Biochemist: The target is a Bacillaceae HPr family phosphocarrier protein: MEIQKSFCVREGNFNVQNILELIQLNSSFDCEVYVKKLDKLINAKSILGTMNLFIYLRSGEEFTMILNGEDAEYAEKQITKFFEKHMSVTSTLFMG

The starting design is a 77-residue minibinder: SLSEKEKEALAKYVRRMIRWLERLLKEGLISEEVYERAKSILEIMAEVVGEEFFKEAEALVESGDPKKFYEHFFGVQ

Predicted structure:
């Protein structure tokens, strides 16, 4: 099962600890977890790629999470909750 | 936590990866801005993250494959 969900950064300047916690969360799922931004796919379980992406994201920037695996629905809910509670990132729900 | 030998190894792994970034910059494959941002990430990973980064750093350097390093760091098309 593949799920794609788009997000928008409301307040940038993410700290290293929150990004590490995101990576730890992503790594706890059996499904593959990718971030797509522009024309690039980054493995969101990877520390280097994920840190490089998120540390430099700014307010108003958008990205897509791509989840592929049997626990993808559970993962999507947990990642969305983490973004909203800890990183000031919200889903973008209009069709796109 | 990392042992003293592991900390020394991590420092060597990071220096190797920075040399790969320098080559990418000299070959015109990344801009100076991209180079400086990536170098800063490697330094943060070594100094602040350490233990959690060690296995990823070791795997990338021991592969000896700068393309695998590039794709891991900057993503794939």
């Amino acid at each position: 099962m593949e799920i794609q969900k788009s997000f928008c950064v409301r307040e940038g300047n993410f700290n290293v600890q929150n990004i590490l916690e995101l990576i730890q969360l992503n790594s706890s799922f059996d499904c593959e977890v990718y971030v797509k931004k522009l024309d690039k796919l980054i493995n969101a379980k990877s520390i280097l790629g994920t840190m490089n992406l998120f540390i430099y994201l700014r307010s108003g920037e958008e990205f897509t999470m791509i989840l592929n695996g049997e626990d993808a629905e559970y993962a999507e809910k947990q990642i969305t909750k983490f973004f909203e509670k800890h990183m000031s990132v919200t889903s973008t729900l209009f069709m796109g | 936590s990392l042992s003293e030998k592991e900390k020394e190894a991590l420092a060597k792994y990071v220096r190797r990866m920075i040399r790969w970034l320098e080559r990418l910059l000299k070959e015109g494959l990344i801009s100076e801005e991209v180079y400086e941002r990536a170098k800063s990430i490697l330094e943060i990973m070594a100094e602040v993250v350490g233990e959690e980064f060690f296995k990823e750093a070791e795997a990338l350097v021991e592969s000896g494959d700068p393309k695998k390093f590039y794709e891991h760091f900057f993503g794939v098309q």

How does it sit?

Structural biologist: The structures, and all gains, losses or ties, are computational estimates rather than measurements. The binder's second helix lays Ile41, Leu42, Ile44, Met45, Val49 and Phe53 against a largely hydrophobic helical surface that includes target Val16, Leu20, Leu48 and Met51. Binder Glu56 hydrogen-bonds to target Ser46 and the backbone of Ile47 and Leu48. The third helix adds His72 and Phe73, and the tail meets a target strand. Each mutant of the binder is compared with the reference, the best design so far.

Biochemist: What about Phe53→Tyr with Gly75→Ala?

Structural biologist: It scores far below the reference, with no reliable pose. Phe53 rests on target Leu48, where a hydroxyl may be unwelcome, while alanine could restrict the tail.

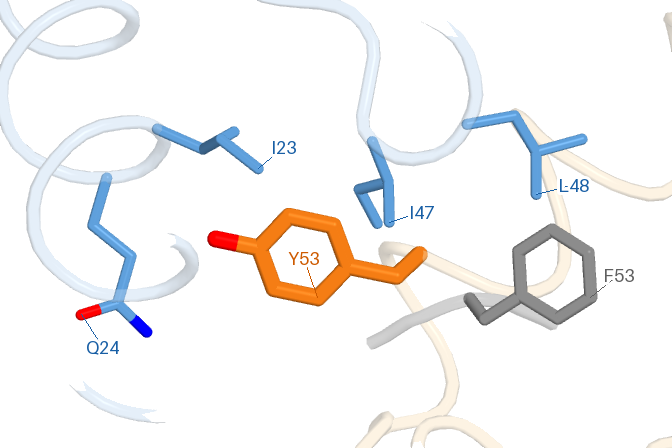
Phe53→Tyr near target Ile47 and Leu48, with the old side chain gray, the new orange and target residues blue. Throughout, dashed lines are the polar contacts of just the one model drawn; the text counts only contacts that most of the models share.

Biochemist: Val49→Ser with Glu56→Trp?

Structural biologist: Predicted binding is much weaker, and placement uncertain. Serine offers target Leu20 little hydrophobic surface, and tryptophan cannot accept hydrogen bonds as glutamate does.

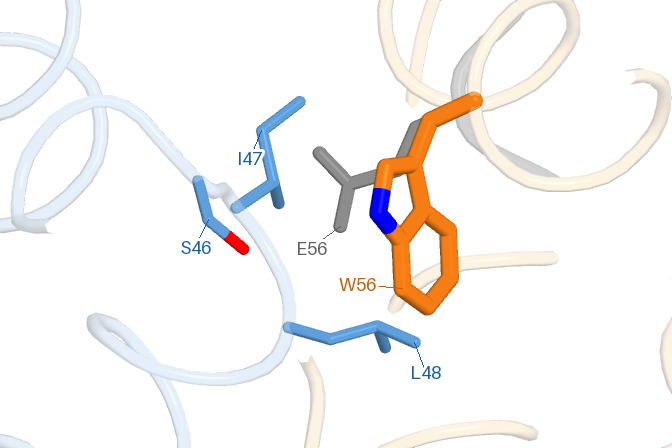
Glu56→Trp overlaid beside target Ser46, Ile47 and Leu48.

Biochemist: Glu56→Pro with Phe74→Met?

Structural biologist: This underperforms badly in silico, without a dependable pose. Phe74 only grazes the target, so I suspect proline, which removes the carboxylate and disrupts helices.

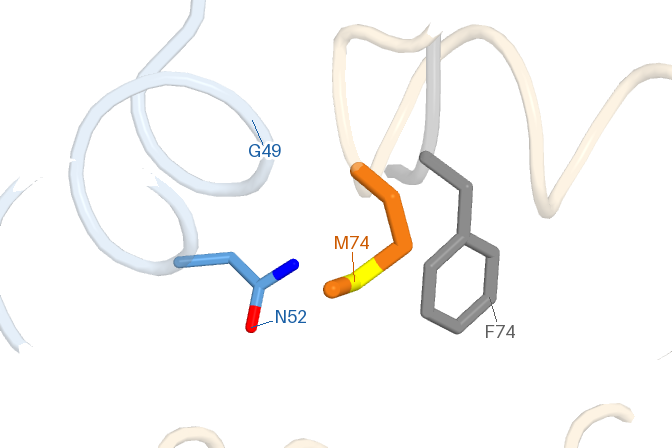
Phe74→Met overlaid near target Gly49 and Asn52.

Biochemist: Glu52→Pro with Glu56→Met?

Structural biologist: It scores far lower and has no clear placement. Glu52 hardly touches the target, but proline may distort its helix, and methionine cannot replace Glu56's hydrogen bonds.

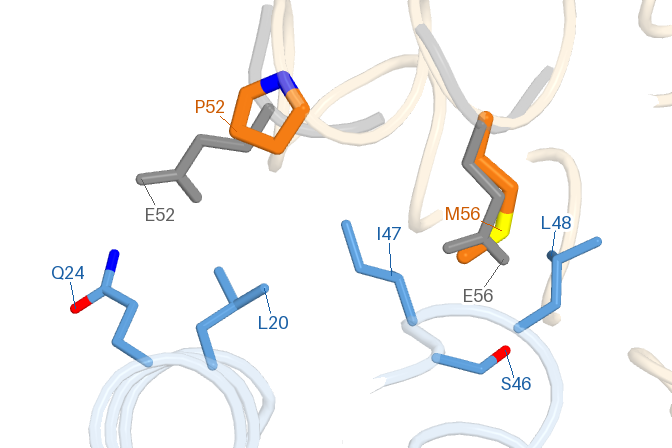
Glu52→Pro and Glu56→Met overlaid near target Leu20, Gln24 and Ser46 to Leu48.

Biochemist: Val49→Phe with Phe73→Val?

Structural biologist: The pair is predicted to bind much worse, with no trustworthy pose. It enlarges the side chain facing target Leu20 and shrinks the one against target Leu48 and Asn52; their effects cannot be separated.

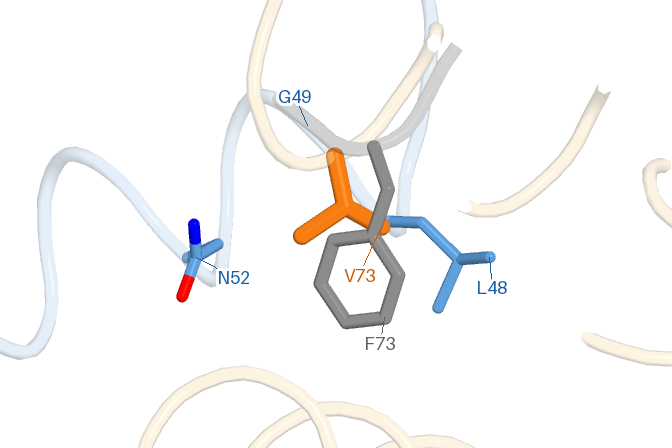
Phe73→Val overlaid near target Leu48, Gly49 and Asn52.

Biochemist: Arg37→Gln, Ile44→Phe and Glu56→Thr?

Structural biologist: They score far below the reference, leaving the pose unresolved. Arg37 lies against target Tyr56 and Ile44 against target Val16. Either change could matter, and threonine is probably too short for Glu56's hydrogen bonds.

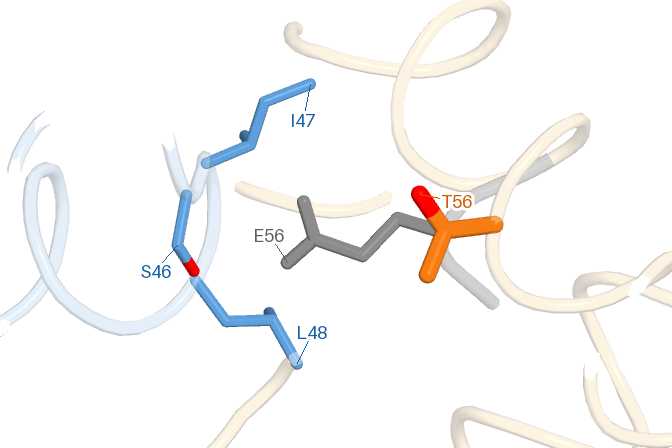
Glu56→Thr overlaid beside target Ser46, Ile47 and Leu48.

Biochemist: Arg37→His, Glu52→Asp and Phe73→Leu?

Structural biologist: Predicted binding is far weaker, with no settled pose. Packing on target Tyr56, Leu48 and Asn52 may suffer, and aspartate favors helices less than glutamate.

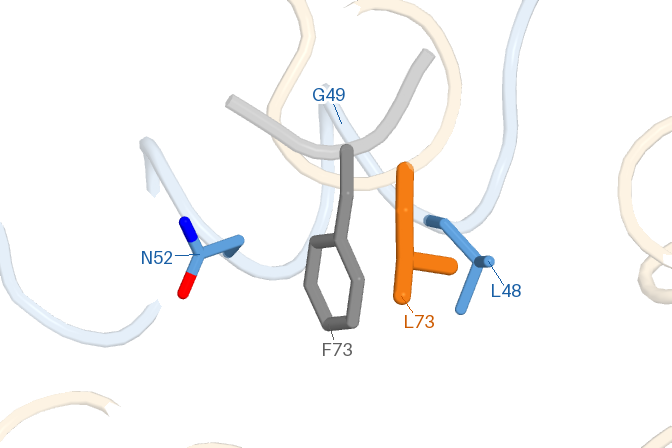
Phe73→Leu overlaid near target Leu48, Gly49 and Asn52.

Biochemist: Met45→Arg with Gly75→Trp?

Structural biologist: This mutant scores much lower and cannot be placed reliably. Met45 contacts target Met51, so arginine probably brings charge into a greasy patch. Tryptophan may also crowd the tail.

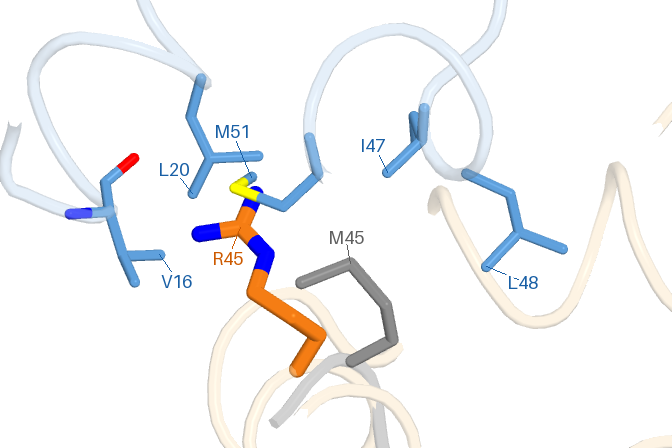
Met45→Arg overlaid near target Val16, Leu20, Ile47, Leu48 and Met51.

Biochemist: Leu42→Glu with Glu52→Asp?

Structural biologist: It underperforms heavily in silico, and its pose is uncertain. Leu42 meets target Leu48, plausibly a poor neighbor for a carboxylate.

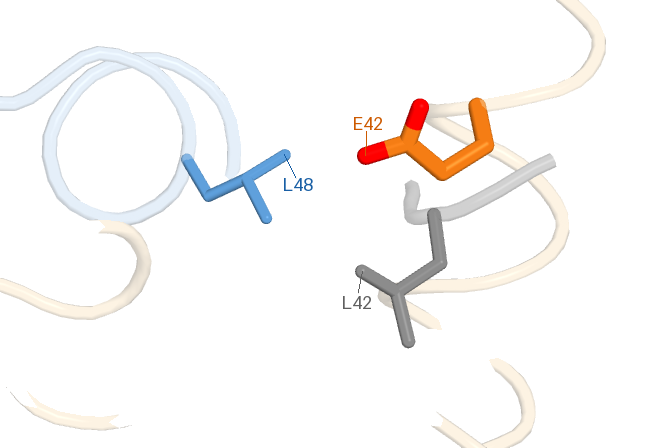
Leu42→Glu beside target Leu48.

Biochemist: Glu58→Lys with His72→Thr?

Structural biologist: This scores above the reference and replaces it. Position 58 has no lasting target contact either way. Threonine gives up histidine's hydrogen bond to target Ser46 and only brushes the surface, but binder Phe69 now packs on target Leu48, and binder Phe73 gains a backbone hydrogen bond with target Asn52. Perhaps the third helix settles closer.

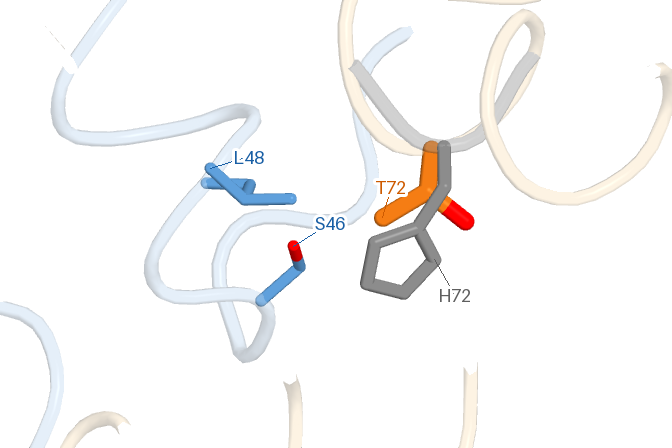
His72→Thr beside target Ser46 and Leu48.

Biochemist: Glu52→Lys with Thr72→His?

Structural biologist: Predicted binding is weaker. Histidine recovers the bond to target Ser46, while Lys52, like glutamate, only skims the target. Restoring a hydrogen bond does not guarantee a gain, though lysine may contribute to the decline.

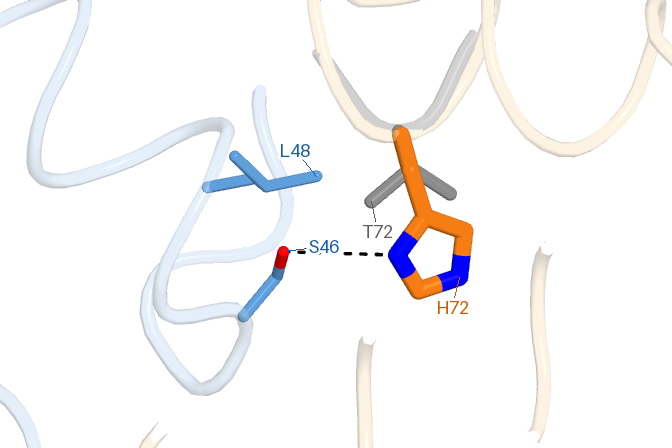
Thr72→His beside target Ser46 and Leu48.

Biochemist: Ser40→Ala with Phe74→Tyr?

Structural biologist: It scores below the reference. Position 40 still has no stable contact, position 74 remains peripheral, and binder Glu56 gains packing on target Leu48. The contacts do not explain the drop.

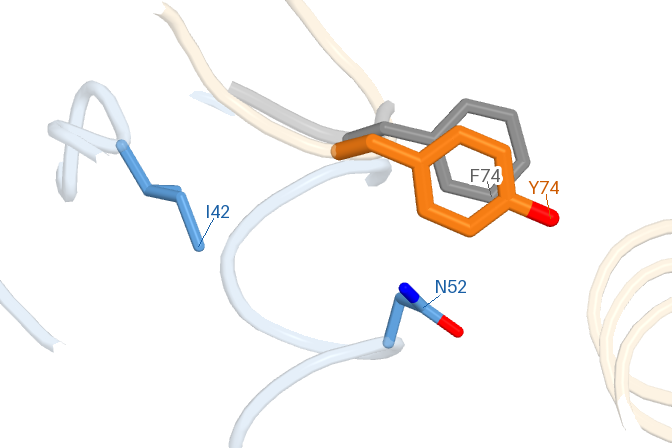
Phe74→Tyr near target Ile42 and Asn52.

Biochemist: Ile41→Thr, Met45→Leu and Gln77→Asn?

Structural biologist: The trio outperforms the reference in silico and is carried forward. Thr41 releases target Ile55 and Tyr56, keeps Met51 and Asn52, and hydrogen-bonds to the latter. Leu45 adds target Leu48 to its contacts with Ile47 and Met51, and Asn77 hydrogen-bonds to target Lys40. Packing spreads elsewhere, though binder Phe73 loses its backbone bond. Better matching of polar and greasy partners may explain the gain, but no mutation is isolated.

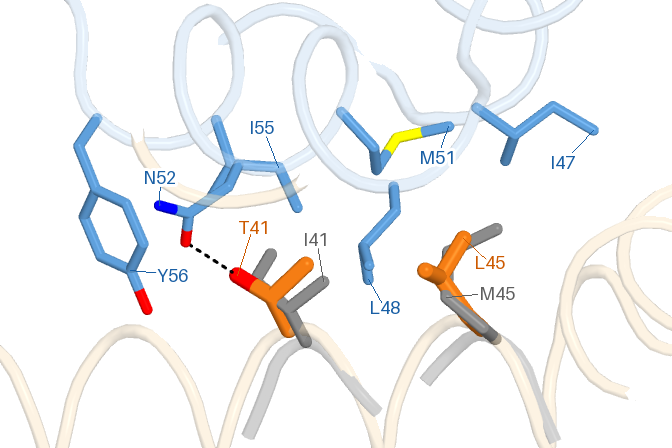
Ile41→Thr and Met45→Leu near target Ile47, Leu48, Met51, Asn52, Ile55 and Tyr56.

Biochemist: Leu42→Gln with Phe73→Arg?

Structural biologist: Predicted binding is much weaker, with no credible pose. Both mutations put polar groups near target Leu48, probably spoiling its hydrophobic cover.

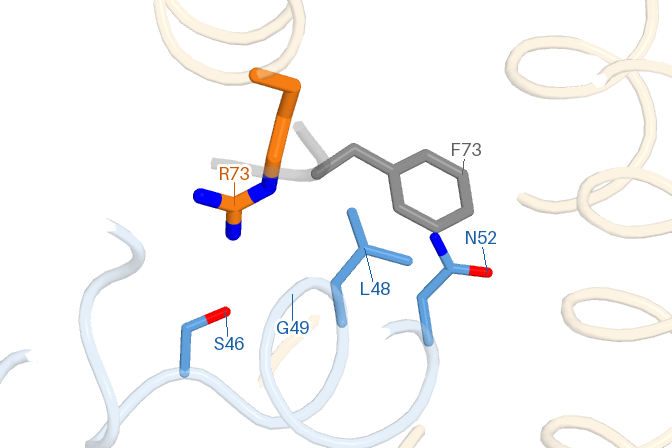
Phe73→Arg overlaid near target Ser46, Leu48, Gly49 and Asn52.

Biochemist: Arg37→Trp with Val49→Leu?

Structural biologist: It scores far lower. Trp37 retains the backbone hydrogen bond with target Tyr56 but loses the packing, and Leu49 touches target Val16 instead of Leu20. Binder Thr41 loses target Met51, while binder Leu45 and Phe53 lose target Ile47, suggesting the helix sits less snugly.

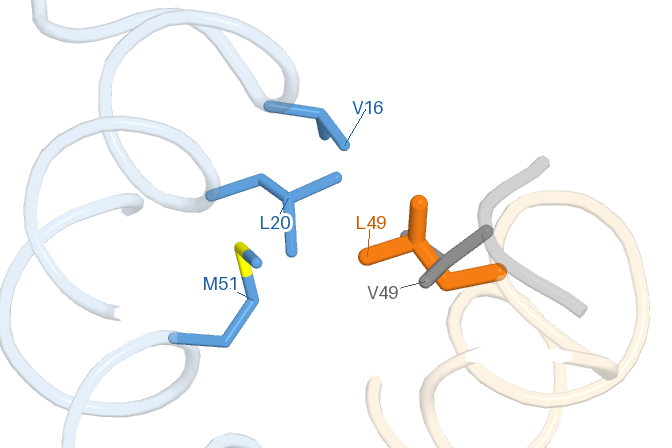
Val49→Leu near target Val16, Leu20 and Met51.

Biochemist: Ile44→Met, Glu56→Asn and Gly75→Ser?

Structural biologist: This is predicted to bind far worse. Met44 adds target Met51 to its Val16 contact, and Ser75 hydrogen-bonds to the backbone of target Leu41. But Asn56 only packs on target Ile47, losing all of glutamate's hydrogen bonds, which probably outweighs those gains. Binder Asn77 also loses its bond to target Lys40.

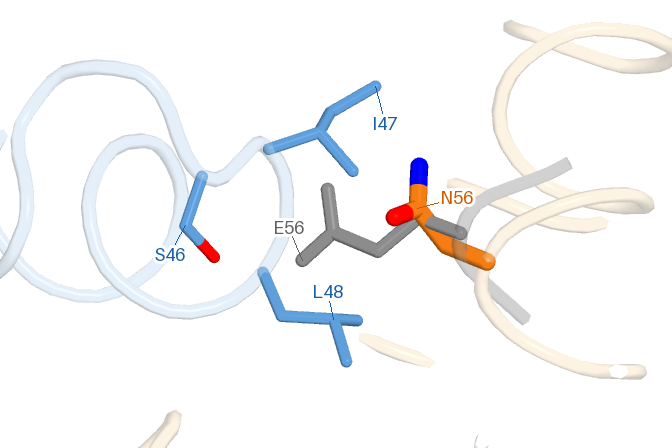
Glu56→Asn beside target Ser46, Ile47 and Leu48.

Biochemist: Val49→Phe with Phe73→Ile?

Structural biologist: Predicted binding is stronger, and this becomes the reference. Where valine reaches only target Leu20, the ring also covers Val16, Gln17 and Met51. Ile73 preserves the packing on target Leu48 and Asn52, though binder Phe53 loses target Ile47. Phe49 scored poorly alongside Val73, so isoleucine's extra reach or the intervening mutations may matter.

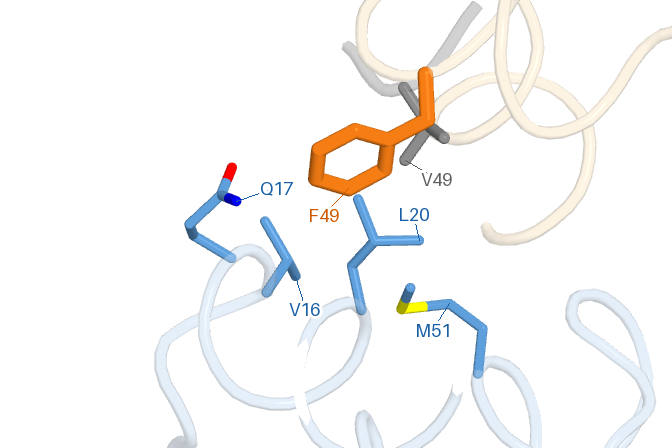
Val49→Phe against target Val16, Gln17, Leu20 and Met51.

Biochemist: Leu42→Lys with Val76→Met?

Structural biologist: It scores far below the reference, without a reliable pose. Val76 bonds to target Leu41 through its backbone, which methionine could also do, so charge beside target Leu48 is the likelier cause.

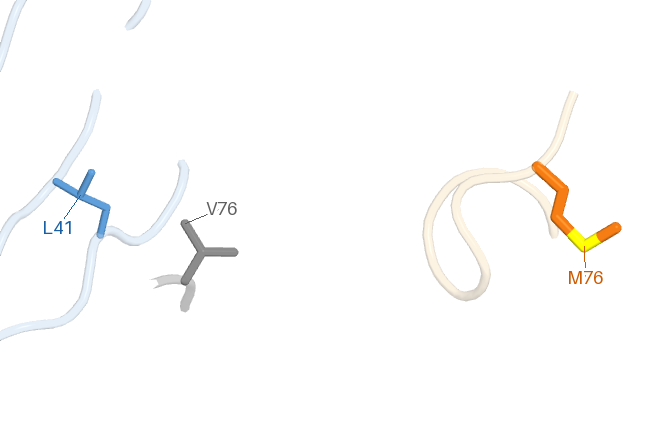
Val76→Met overlaid beside target Leu41.

Biochemist: Glu56→Leu with Ile73→Thr?

Structural biologist: This underperforms sharply in silico, and placement is doubtful. Leucine's side chain cannot hydrogen-bond to target Ser46, and threonine offers target Leu48 less hydrophobic surface.

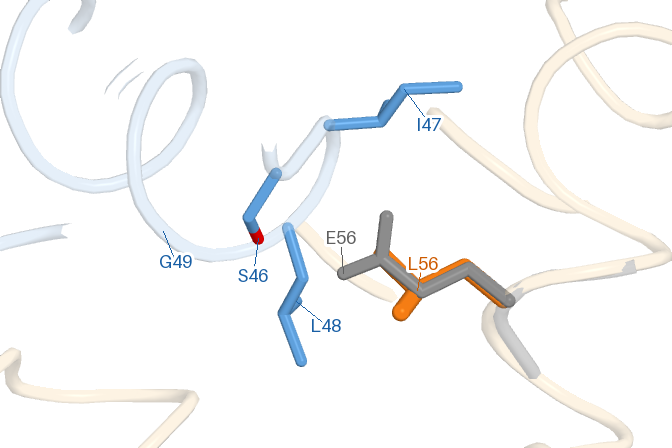
Glu56→Leu overlaid beside target Ser46, Ile47, Leu48 and Gly49.

Biochemist: Which design is best overall?

Structural biologist: The one carrying Ile41→Thr, Met45→Leu, Val49→Phe, Glu58→Lys, His72→Thr, Phe73→Ile and Gln77→Asn. It scores far above the start, with a confidently predicted interface: SLSEKEKEALAKYVRRMIRWLERLLKEGLISEEVYERAKSTLEILAEVFGEEFFKEAKALVESGDPKKFYETIFGVN

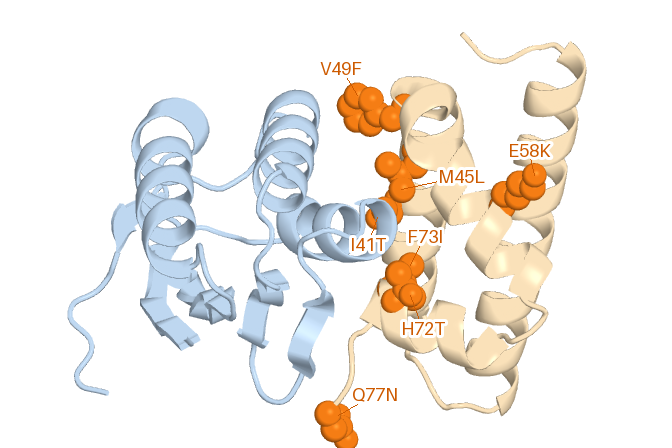
The final complex, with the target pale blue, the binder pale orange and side chains that differ from the start as orange spheres.

Biochemist: What does this target want from a binder?

Structural biologist: The predictions favor hydrophobic cover for target Leu48, supplied by binder Leu42, Leu45, Phe53, Phe69 and Ile73 with help from Thr72. In this setting, they also favor a ring at binder position 49 spanning target Val16, Leu20 and Met51.

Binder Glu56 appears to be the polar anchor, its carboxylate suited to the target's Ser46 and the exposed backbone at the start of the adjoining helix. Around it, the favored design pairs binder Thr41 with target Asn52, binder Arg37 with target Tyr56, and the tail's Val76 and Asn77 with target Leu41 and Lys40.

The predictions disfavor replacing Glu56, putting proline in the second helix, introducing polar side chains at binder positions 42 or 73, and adding charge at 45. Because the mutations come in groups, each of these preferences is an inference.